Target, a Rho guanine nucleotide exchange factor sequence from Thalictrum thalictroides: MASFNVSIQESSDPAGKKPQKDSSKNAPLDGNVVFLVFCREDPVSEEELRDYLSSTYGDVVEEIVMEEIDILRQEQPLYARVTFRSQATVDAIMDGNERIQFVINGKHVWARIYIPRE

Starting nanobody: QVQLQESGGGLVQAGSSLRLACAATGSNVRLNAMGWYRQAPGKQRGMVAIIIGDTLIYYADSVKGRFTISRDNAKNTVYLQMNSLKPEDTATYYCHALVRTLIGGIVVHHLYWGQGTQVTVSS

This is the structural model for those sequences.
């Protein structure tokens, strides 16, 4: 997240250059993705998530990606990633907390900033 | 337990102004987001305006420039100033609020809705 001519000797090679990762590889760069975790007993559908987020915050969701499941095993998604249109929205929602809970249709859902694993 | 109390609706002529208010009451109320939705007869309920935190504001395109949302944190109240009202603004207006609570060290966000207040704009 540094601006362009600082430490970034390679010129903001947006091709994602920054060396401080693991170091610096695959770390979340934007902070506009929130990871949601559902309780096994209270699954939350994509439609429920979208309805909740839009009615709570307005048209702020760019994408919802539910856990891929094995239909043959009759699994239900237990987590999702939500990409918001703006990091400002995520910052306002999280309000400085590492994790929060939403209550969606009576179901508790954990939320935290998504950090991809390497 | 949090309750939302709406006020300020009524019947007015086109071109007039109204100011809606929604007060959140309860112990230790802290608000993360507040806003307004509206539903006209025969239409789906739609977002009008929302304020997230103290400063992040979104409006529906149909009200930009005419409506202004604001909040008073000391009173836990959100306002909707509605200017240059048109017959198309006729609807039931619902307040909603996302209340932040701390339960066992966990920050939990609960969504509440008001019961609605009618705004009718005659031509």
């Amino acid at each position: 997240m540094a601006s362009f001519n600082v430490s970034i000797q390679e010129s903001s090679d947006p091709a994602g250059k920054k060396p401080q990762k693991d170091s610096s590889k695959n770390a979340p760069l934007d902070g506009n993705v929130v990871f949601l975790v559902f309780c096994r007993e209270d699954p939350v559908s994509e439609e429920e998530l979208r309805d909740y987020l839009s009615s709570t915050y307005g048209d702020v969701v760019e994408e919802i990606v539910m856990e891929e499941i094995d239909i043959l095993r009759q699994e239900q998604p237990l987590y999702a990633r939500v990409t918001f249109r703006s990091q400002a929205t995520v910052d306002a929602i999280m309000d400085g907390n590492e994790r929060i809970q939403f209550v969606i249709n009576g179901k508790h859902v954990w939320a935290r900033i998504y950090i991809p694993r390497e | 337990q949090v309750q939302l109390q709406e006020s300020g609706g009524g019947l007015v002529q086109a071109g007039s102004s109204l100011r809606l208010a929604c007060a959140a009451t309860g112990s230790n109320v802290r608000l993360n987001a507040m806003g307004w939705y509206r539903q006209a007869p025969g239409k789906q309920r739609g977002m009008v305006a929302i304020i997230i935190g103290d400063t992040l504001i979104y409006y529906a395109d149909s009200v930009k420039g005419r409506f202004t949302i604001s909040r008073d944190n000391a009173k836990n109240t959100v306002y909707l100033q509605m200017n240059s009202l048109k017959p198309e603004d006729t609807a039931t207006y619902y307040c909603h609020a996302l209340v932040r609570t701390l339960i066992g060290g966990i920050v939990v966000h609960h969504l509440y809705w008001g019961q609605g207040t009618q705004v009718t704009v005659s031509s």

The site has a helical part, around target Thr56, Tyr57 and Ala92, which meets the binder's three CDRs and framework. Beside it, target strand Ile100 to Val103 pairs backbone to backbone with CDR3. Numbering is sequential along each chain, not by an antibody scheme. All structures and binding effects here come from computation rather than measurement.

The thing to know about the first design, Ala33Glu + Leu56Glu + His96Gln, is that it greatly weakens the predicted interaction. In the starting binder, Ala33 rests against target Tyr57, Leu56 against target Ala88 and Thr89, and His96 hydrogen-bonds to the backbone of target Thr56. The variant cannot be placed reliably, so its contacts are unknown. Two carboxylates may be costly on this uncharged patch.

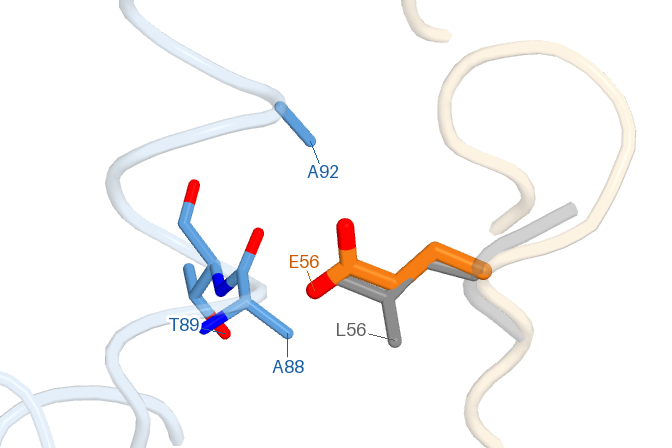
Leu56Glu, laid onto the earlier pose, near target Ala88, Thr89 and Ala92, with the old side chain gray, the new one orange and target residues blue. Each close-up shows one of several predicted models, with close polar atoms joined by dashes; some don't hold up in repeat predictions, and the text doesn't count them.

For Tyr58Ile + Leu98Tyr, the predicted verdict is a badly impaired binder. Tyr58 in CDR2 originally touches target Val60 and hydrogen-bonds to target Thr89, while Leu98 in CDR3 lies against target Thr56 and Tyr57. Again no dependable pose emerges, though crowding at position 98 is one possible cause.

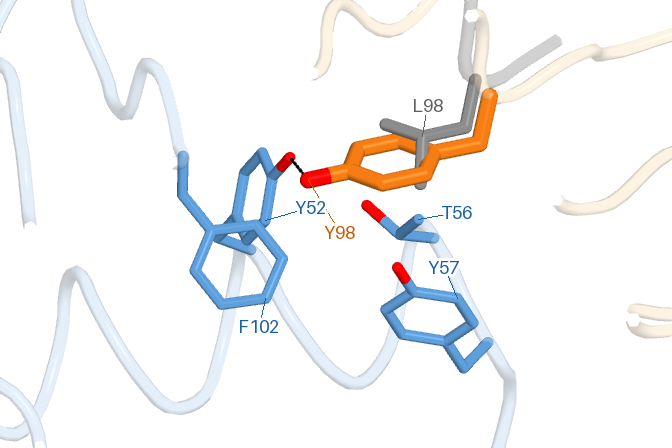
Leu98Tyr among target Tyr52, Thr56, Tyr57 and Phe102.

Given Ile106Asn + Val107Ile, binding is expected to improve, and this design becomes the running best. In CDR3, Asn106 keeps the contact with target Trp110 but gives up target Gln101. Ile107 retains the backbone bond to target Gln101 and the contact with target Ile100, and also reaches target Asn97. Its extra carbon may fill space beside the strand, but neither mutation is tested alone.

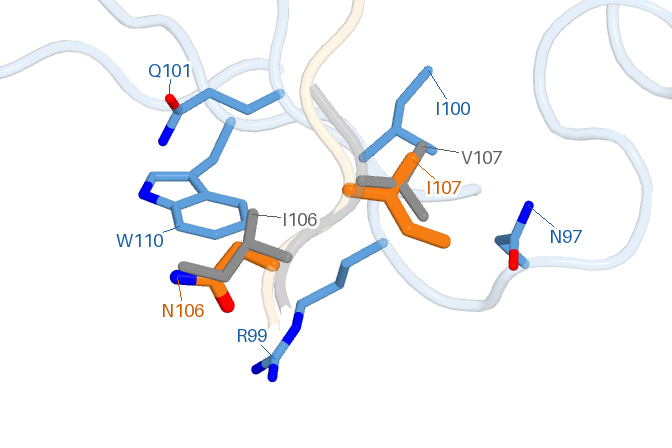
Ile106Asn + Val107Ile with target Asn97, Ile100, Gln101 and Trp110.

Adding Met34Ser + Leu98Asn + His109Leu makes the nanobody bind better in the model, and all three carry forward. Asn98 stays against target Thr56 and replaces a nonpolar contact with hydrogen bonds to target Tyr52 and Tyr57, suggesting that a small amide suits these hydroxyls. Leu109 touches target Phe102 where histidine touched Ile100, and its backbone bonds to target Val103 as well as Gln101. Position 34 has no lasting contact either way. Binder Asn32 also trades a bond to the backbone of target Ala92 for one to target Tyr57.

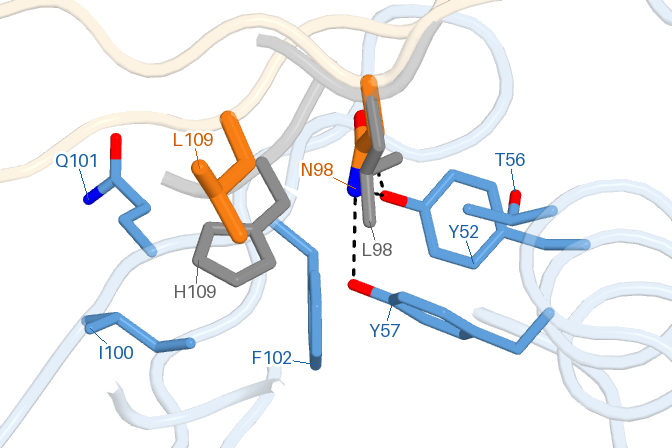
Leu98Asn + His109Leu near target Tyr52, Tyr57 and Phe102, with the old binder laid onto the new pose.

For Tyr58Leu + His110Glu, predicted affinity rises, making this the running best. Binder Tyr58 by now only grazes target Thr89, and its leucine replacement only grazes target Tyr57 and Val60. Glu110 lies against target Val103 as the histidine did. These contacts do not explain the gain.

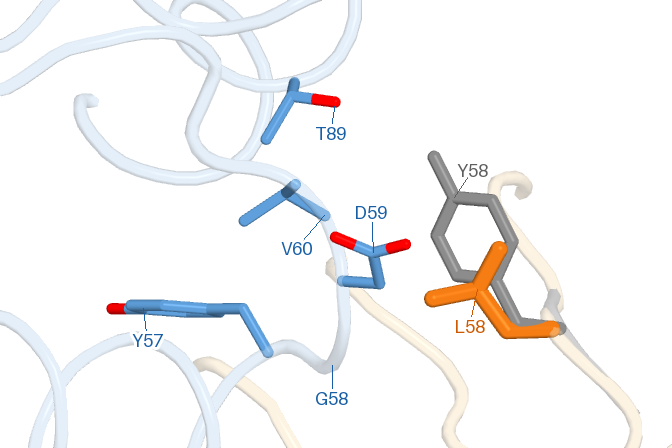
Tyr58Leu beside target Tyr57, Val60 and Thr89.

The Asn106Ile + Glu110Ala design's computed affinity is roughly maintained, so the running best stands. Ile106 regains target Gln101 alongside Trp110, and Ala110 still reaches target Val103. Unless the two effects cancel, neither the amide nor the charge seems essential at these CDR3 positions.

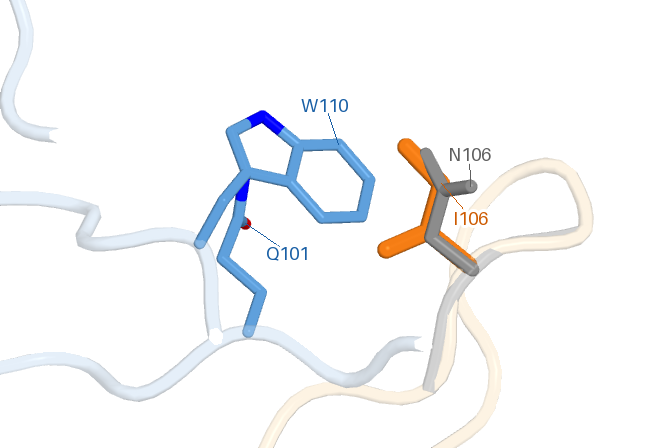
Asn106Ile with target Gln101 and Trp110.

Asn32Arg + Leu56Val + Leu111Asn leaves the predicted interaction about where it was, and is not kept. Arg32 loses the hydrogen bond to target Tyr57 and forms a salt bridge with target Asp95, while binder Arg30 loses its own bridge to that residue. Position 56 moves from target Thr89 to Ala88, and Asn111 adds a hydrogen bond to target Thr56 and contact with target Tyr52. Binder Tyr37 and His96 lose bonds to the target backbone, so gains and losses plausibly balance.

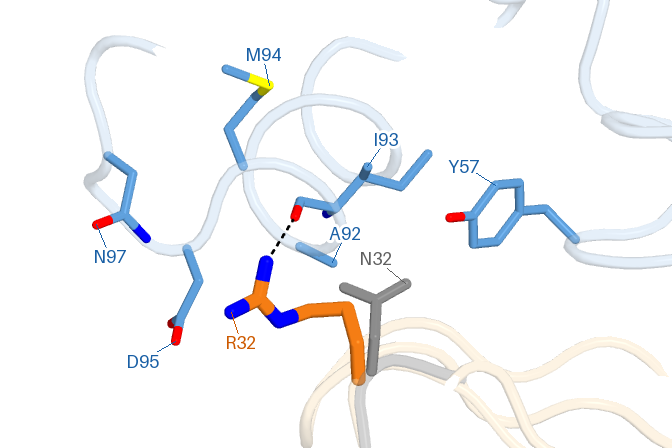
Asn32Arg near target Tyr57, Ile93 and Asp95.

On Ile50Met + Ile52Val + Gly53Lys, all in CDR2, the computed verdict is a severely impaired binder. Ile50 sits against target Tyr57, whereas Met50 merely brushes target Ser55 and Thr56. Val52 keeps the contacts with target Tyr57 and Ala92, and Lys53 gains a salt bridge to target Asp95. That charge pair apparently cannot make up for poorer packing and for the bonds that binder Tyr37 and His96 lose to the target backbone.

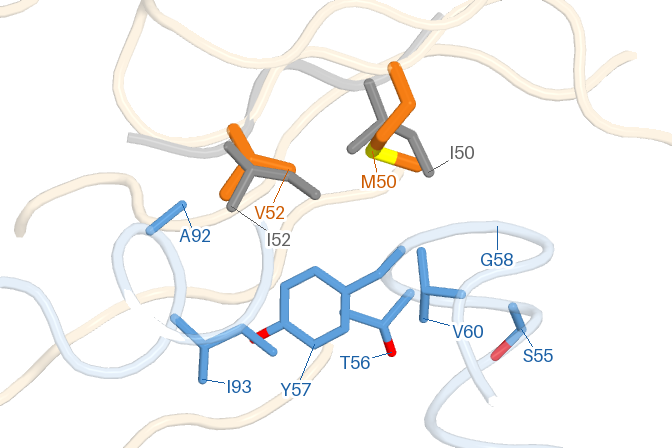
Ile50Met + Ile52Val with target Ser55, Thr56, Tyr57 and Ala92.

Given Ile50Arg + Gly53Val + Glu110Ile, the model expects sharply diminished binding. Position 50 again leaves target Tyr57, this time for Thr56. Val53 settles against target Ala92, and Ile110 hardly reaches target Val103. Binder Asn32 and His96 lose their bonds to the backbone of target Ile93 and Thr56, respectively. A long, charged side chain is probably a poor substitute for isoleucine beside the aromatic ring.

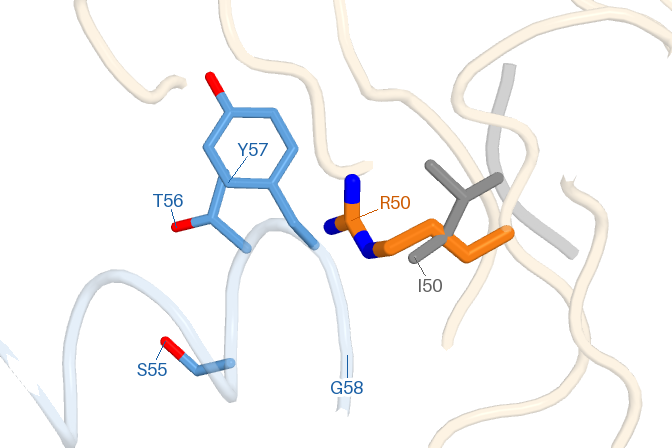
Ile50Arg beside target Ser55, Thr56, Tyr57 and Gly58.

Asn32Phe + Ala33Ile, in CDR1, is predicted to make the nanobody bind far worse. Phe32 touches target Asp95 but cannot supply the amide's hydrogen bonds to target Tyr57 and Ile93. Ile33 still meets target Tyr57, with more bulk. The pose shifts, perhaps to make room, and binder Arg30 loses its salt bridge.

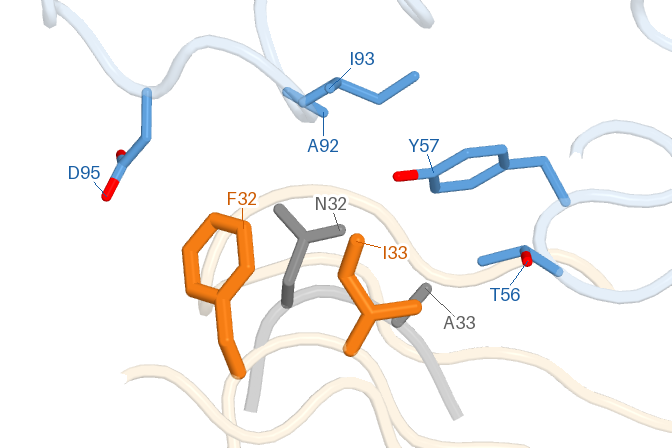
Asn32Phe + Ala33Ile with target Tyr57, Ile93 and Asp95.

For Leu56Ile + Asn98Trp, modelled affinity falls relative to the running best. Ile56 adds target Ala88 to the contact with Thr89. Trp98 spreads over target Tyr52, Thr56, Tyr57 and Phe102 and hydrogen-bonds to that threonine, but the bonds to both tyrosines disappear. Binder Tyr37 and His96 also lose bonds to the target backbone. Covering more surface seems to be worth less here than the polar network.

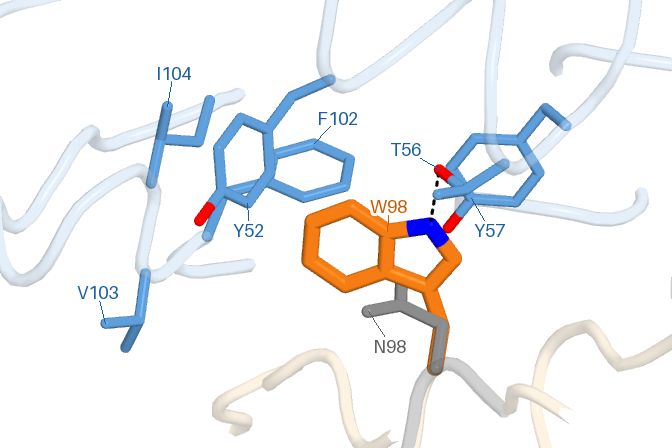
Asn98Trp among target Tyr52, Thr56, Tyr57 and Phe102.

The Ile50Ser + Ile107Arg + Leu111Tyr design's predicted affinity decreases steeply. The short Ser50 loses target Tyr57 and finds no regular partner. Arg107 keeps the strand pairing and hydrogen-bonds to target Asn97, but leaves target Ile100. Position 111 moves from target Thr56 to Tyr52. Removing hydrophobic contact from both parts of the site is a likely cause.

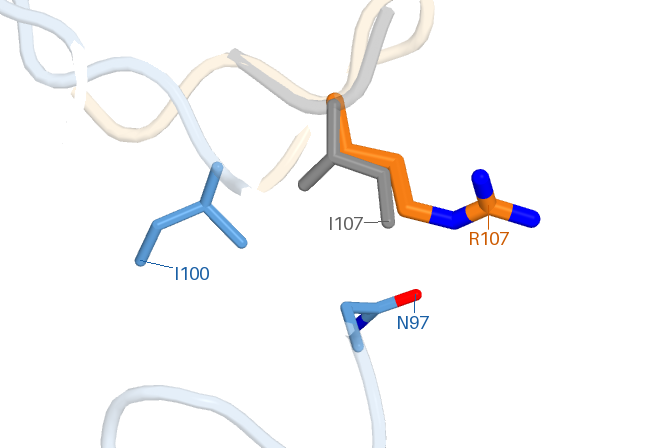
Ile107Arg with target Asn97 and Ile100.

The thing to know about Asn32His + Ile50Leu is that it weakens the modelled interaction by a wide margin. His32 bonds to the backbone of target Ala92 and Ile93 but lacks asparagine's bond to target Tyr57. Leu50 still lies against that tyrosine. The missing bond or leucine's different branching may matter, though the contacts hardly account for so large a drop.

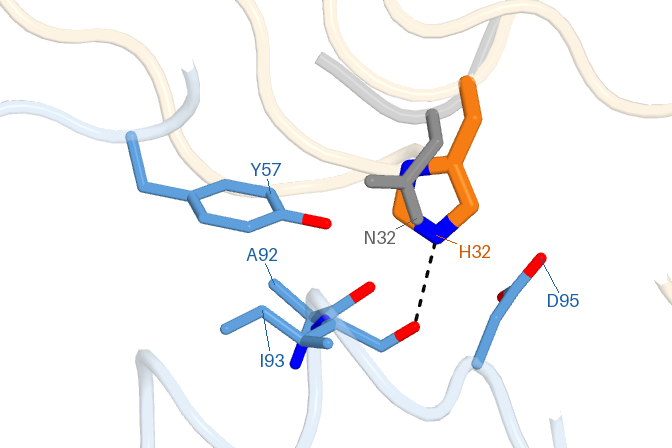
Asn32His near target Tyr57, Ala92, Ile93 and Asp95.

For Val108Ile + Leu109Tyr, the predicted verdict is an impaired binder. Position 108 touches target Gln101 as before. Tyr109 preserves the strand pairing and adds target Ile100 to the contact with Phe102, but binder Asn32 loses its bond to target Tyr57. The ring may disturb the neighboring polar contacts.

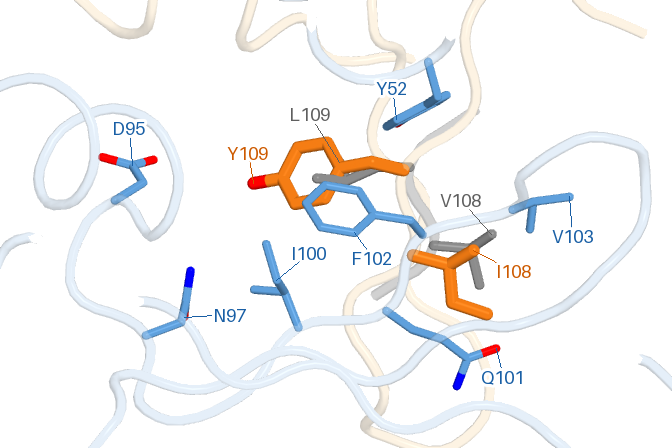
Val108Ile + Leu109Tyr along target Ile100 to Val103, with the old binder laid onto the new pose.

Given Leu58Tyr + Asn106Asp + Leu109Phe, binding is expected to diminish. The restored Tyr58 meets target Val60 and hydrogen-bonds to target Thr89, and Asp106 stays on target Trp110. Phe109 keeps the backbone bonds but touches target Ile100 in place of Phe102. As with the previous ring at 109, binder Asn32 loses its bond to target Tyr57, and here the one to target Ile93 goes too.

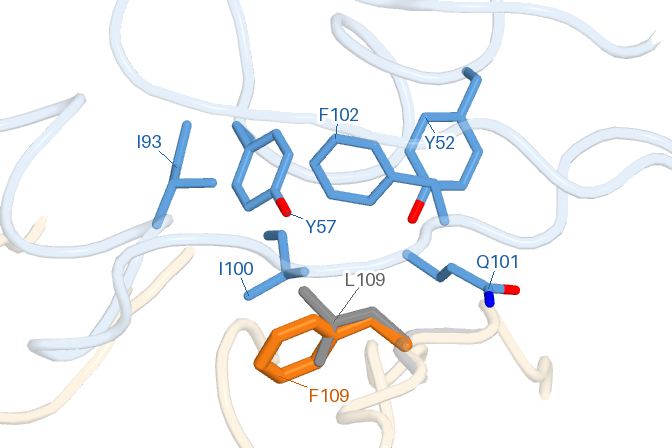
Leu109Phe with target Tyr57, Ile93, Ile100 and Phe102.

With Asn28Gly + Val108Ile, the nanobody is predicted to bind much as before, and the running best is unchanged. Position 28 in CDR1 makes no consistent contact in either form, and Ile108 rests on target Gln101 like the valine. This points to Leu109Tyr as the likelier source of the loss when it accompanies Val108Ile.

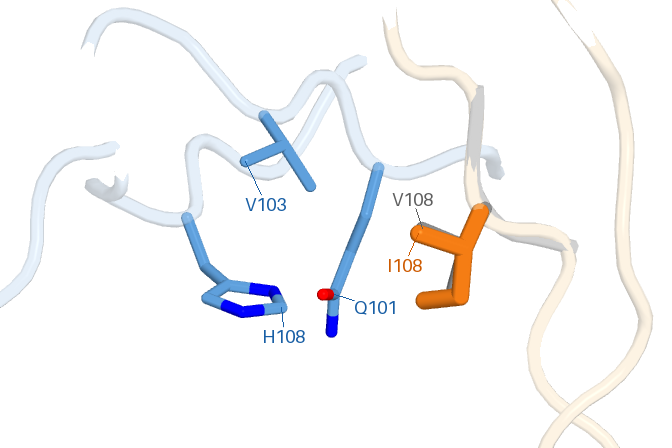
Val108Ile beside target Gln101, Val103 and His108.

For Asn32Ser + Ile52Val, computed affinity falls. Ser32 no longer engages the target, giving up the hydrogen bonds to target Tyr57 and Ile93. Val52 retains target Tyr57 and Ala92. Serine is probably too short, although a cost from the smaller valine cannot be excluded.

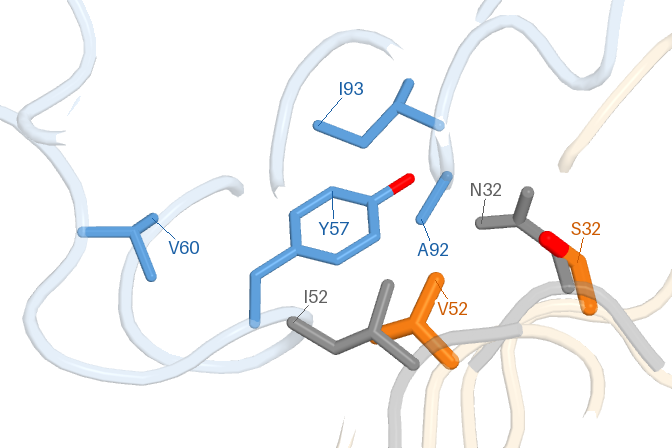
Asn32Ser + Ile52Val with target Tyr57, Val60, Ala92 and Ile93.

The best design overall carries Met34Ser + Tyr58Leu + Leu98Asn + Ile106Asn + Val107Ile + His109Leu + His110Glu. It is predicted to bind far better than the starting nanobody, with a confidently modelled interface.

Final sequence: QVQLQESGGGLVQAGSSLRLACAATGSNVRLNASGWYRQAPGKQRGMVAIIIGDTLILYADSVKGRFTISRDNAKNTVYLQMNSLKPEDTATYYCHANVRTLIGGNIVLELYWGQGTQVTVSS

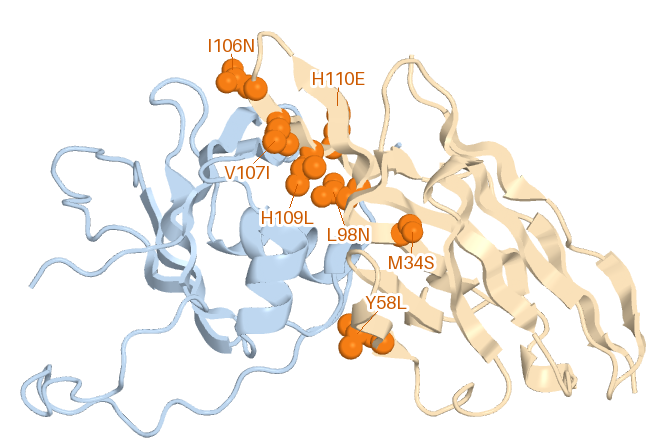
The whole final complex, with the target pale blue, the binder pale orange and side chains that differ from the start as orange spheres.

The predictions favor a binder that surrounds target Tyr57 with compact nonpolar side chains (Ala33, Ile50 and Ile52) and hydrogen-bonding amides (Asn32 and Asn98). Around them, binder Tyr37 and His96 hold the backbone of target Ser54 to Thr56, and binder Arg30 pairs with target Asp95. Along the strand, they favor CDR3 backbone pairing with target Gln101 and Val103, with aliphatic Ile107 and Leu109 covering target Ile100 and Phe102. Binder positions 106, 108 and 110 appear more tolerant.

Because mutations come in groups, the cautions for single binder positions are inferences. Every design that replaces Ile50 fares far worse in the predictions, even with leucine. Designs with larger residues at 33 or 53, or bulky aromatics at 98 or 109, also lose ground. Of those replacing Asn32, only the one with arginine holds level. An added salt bridge or a broader contact is not favored when it comes at the expense of the fit around target Tyr57.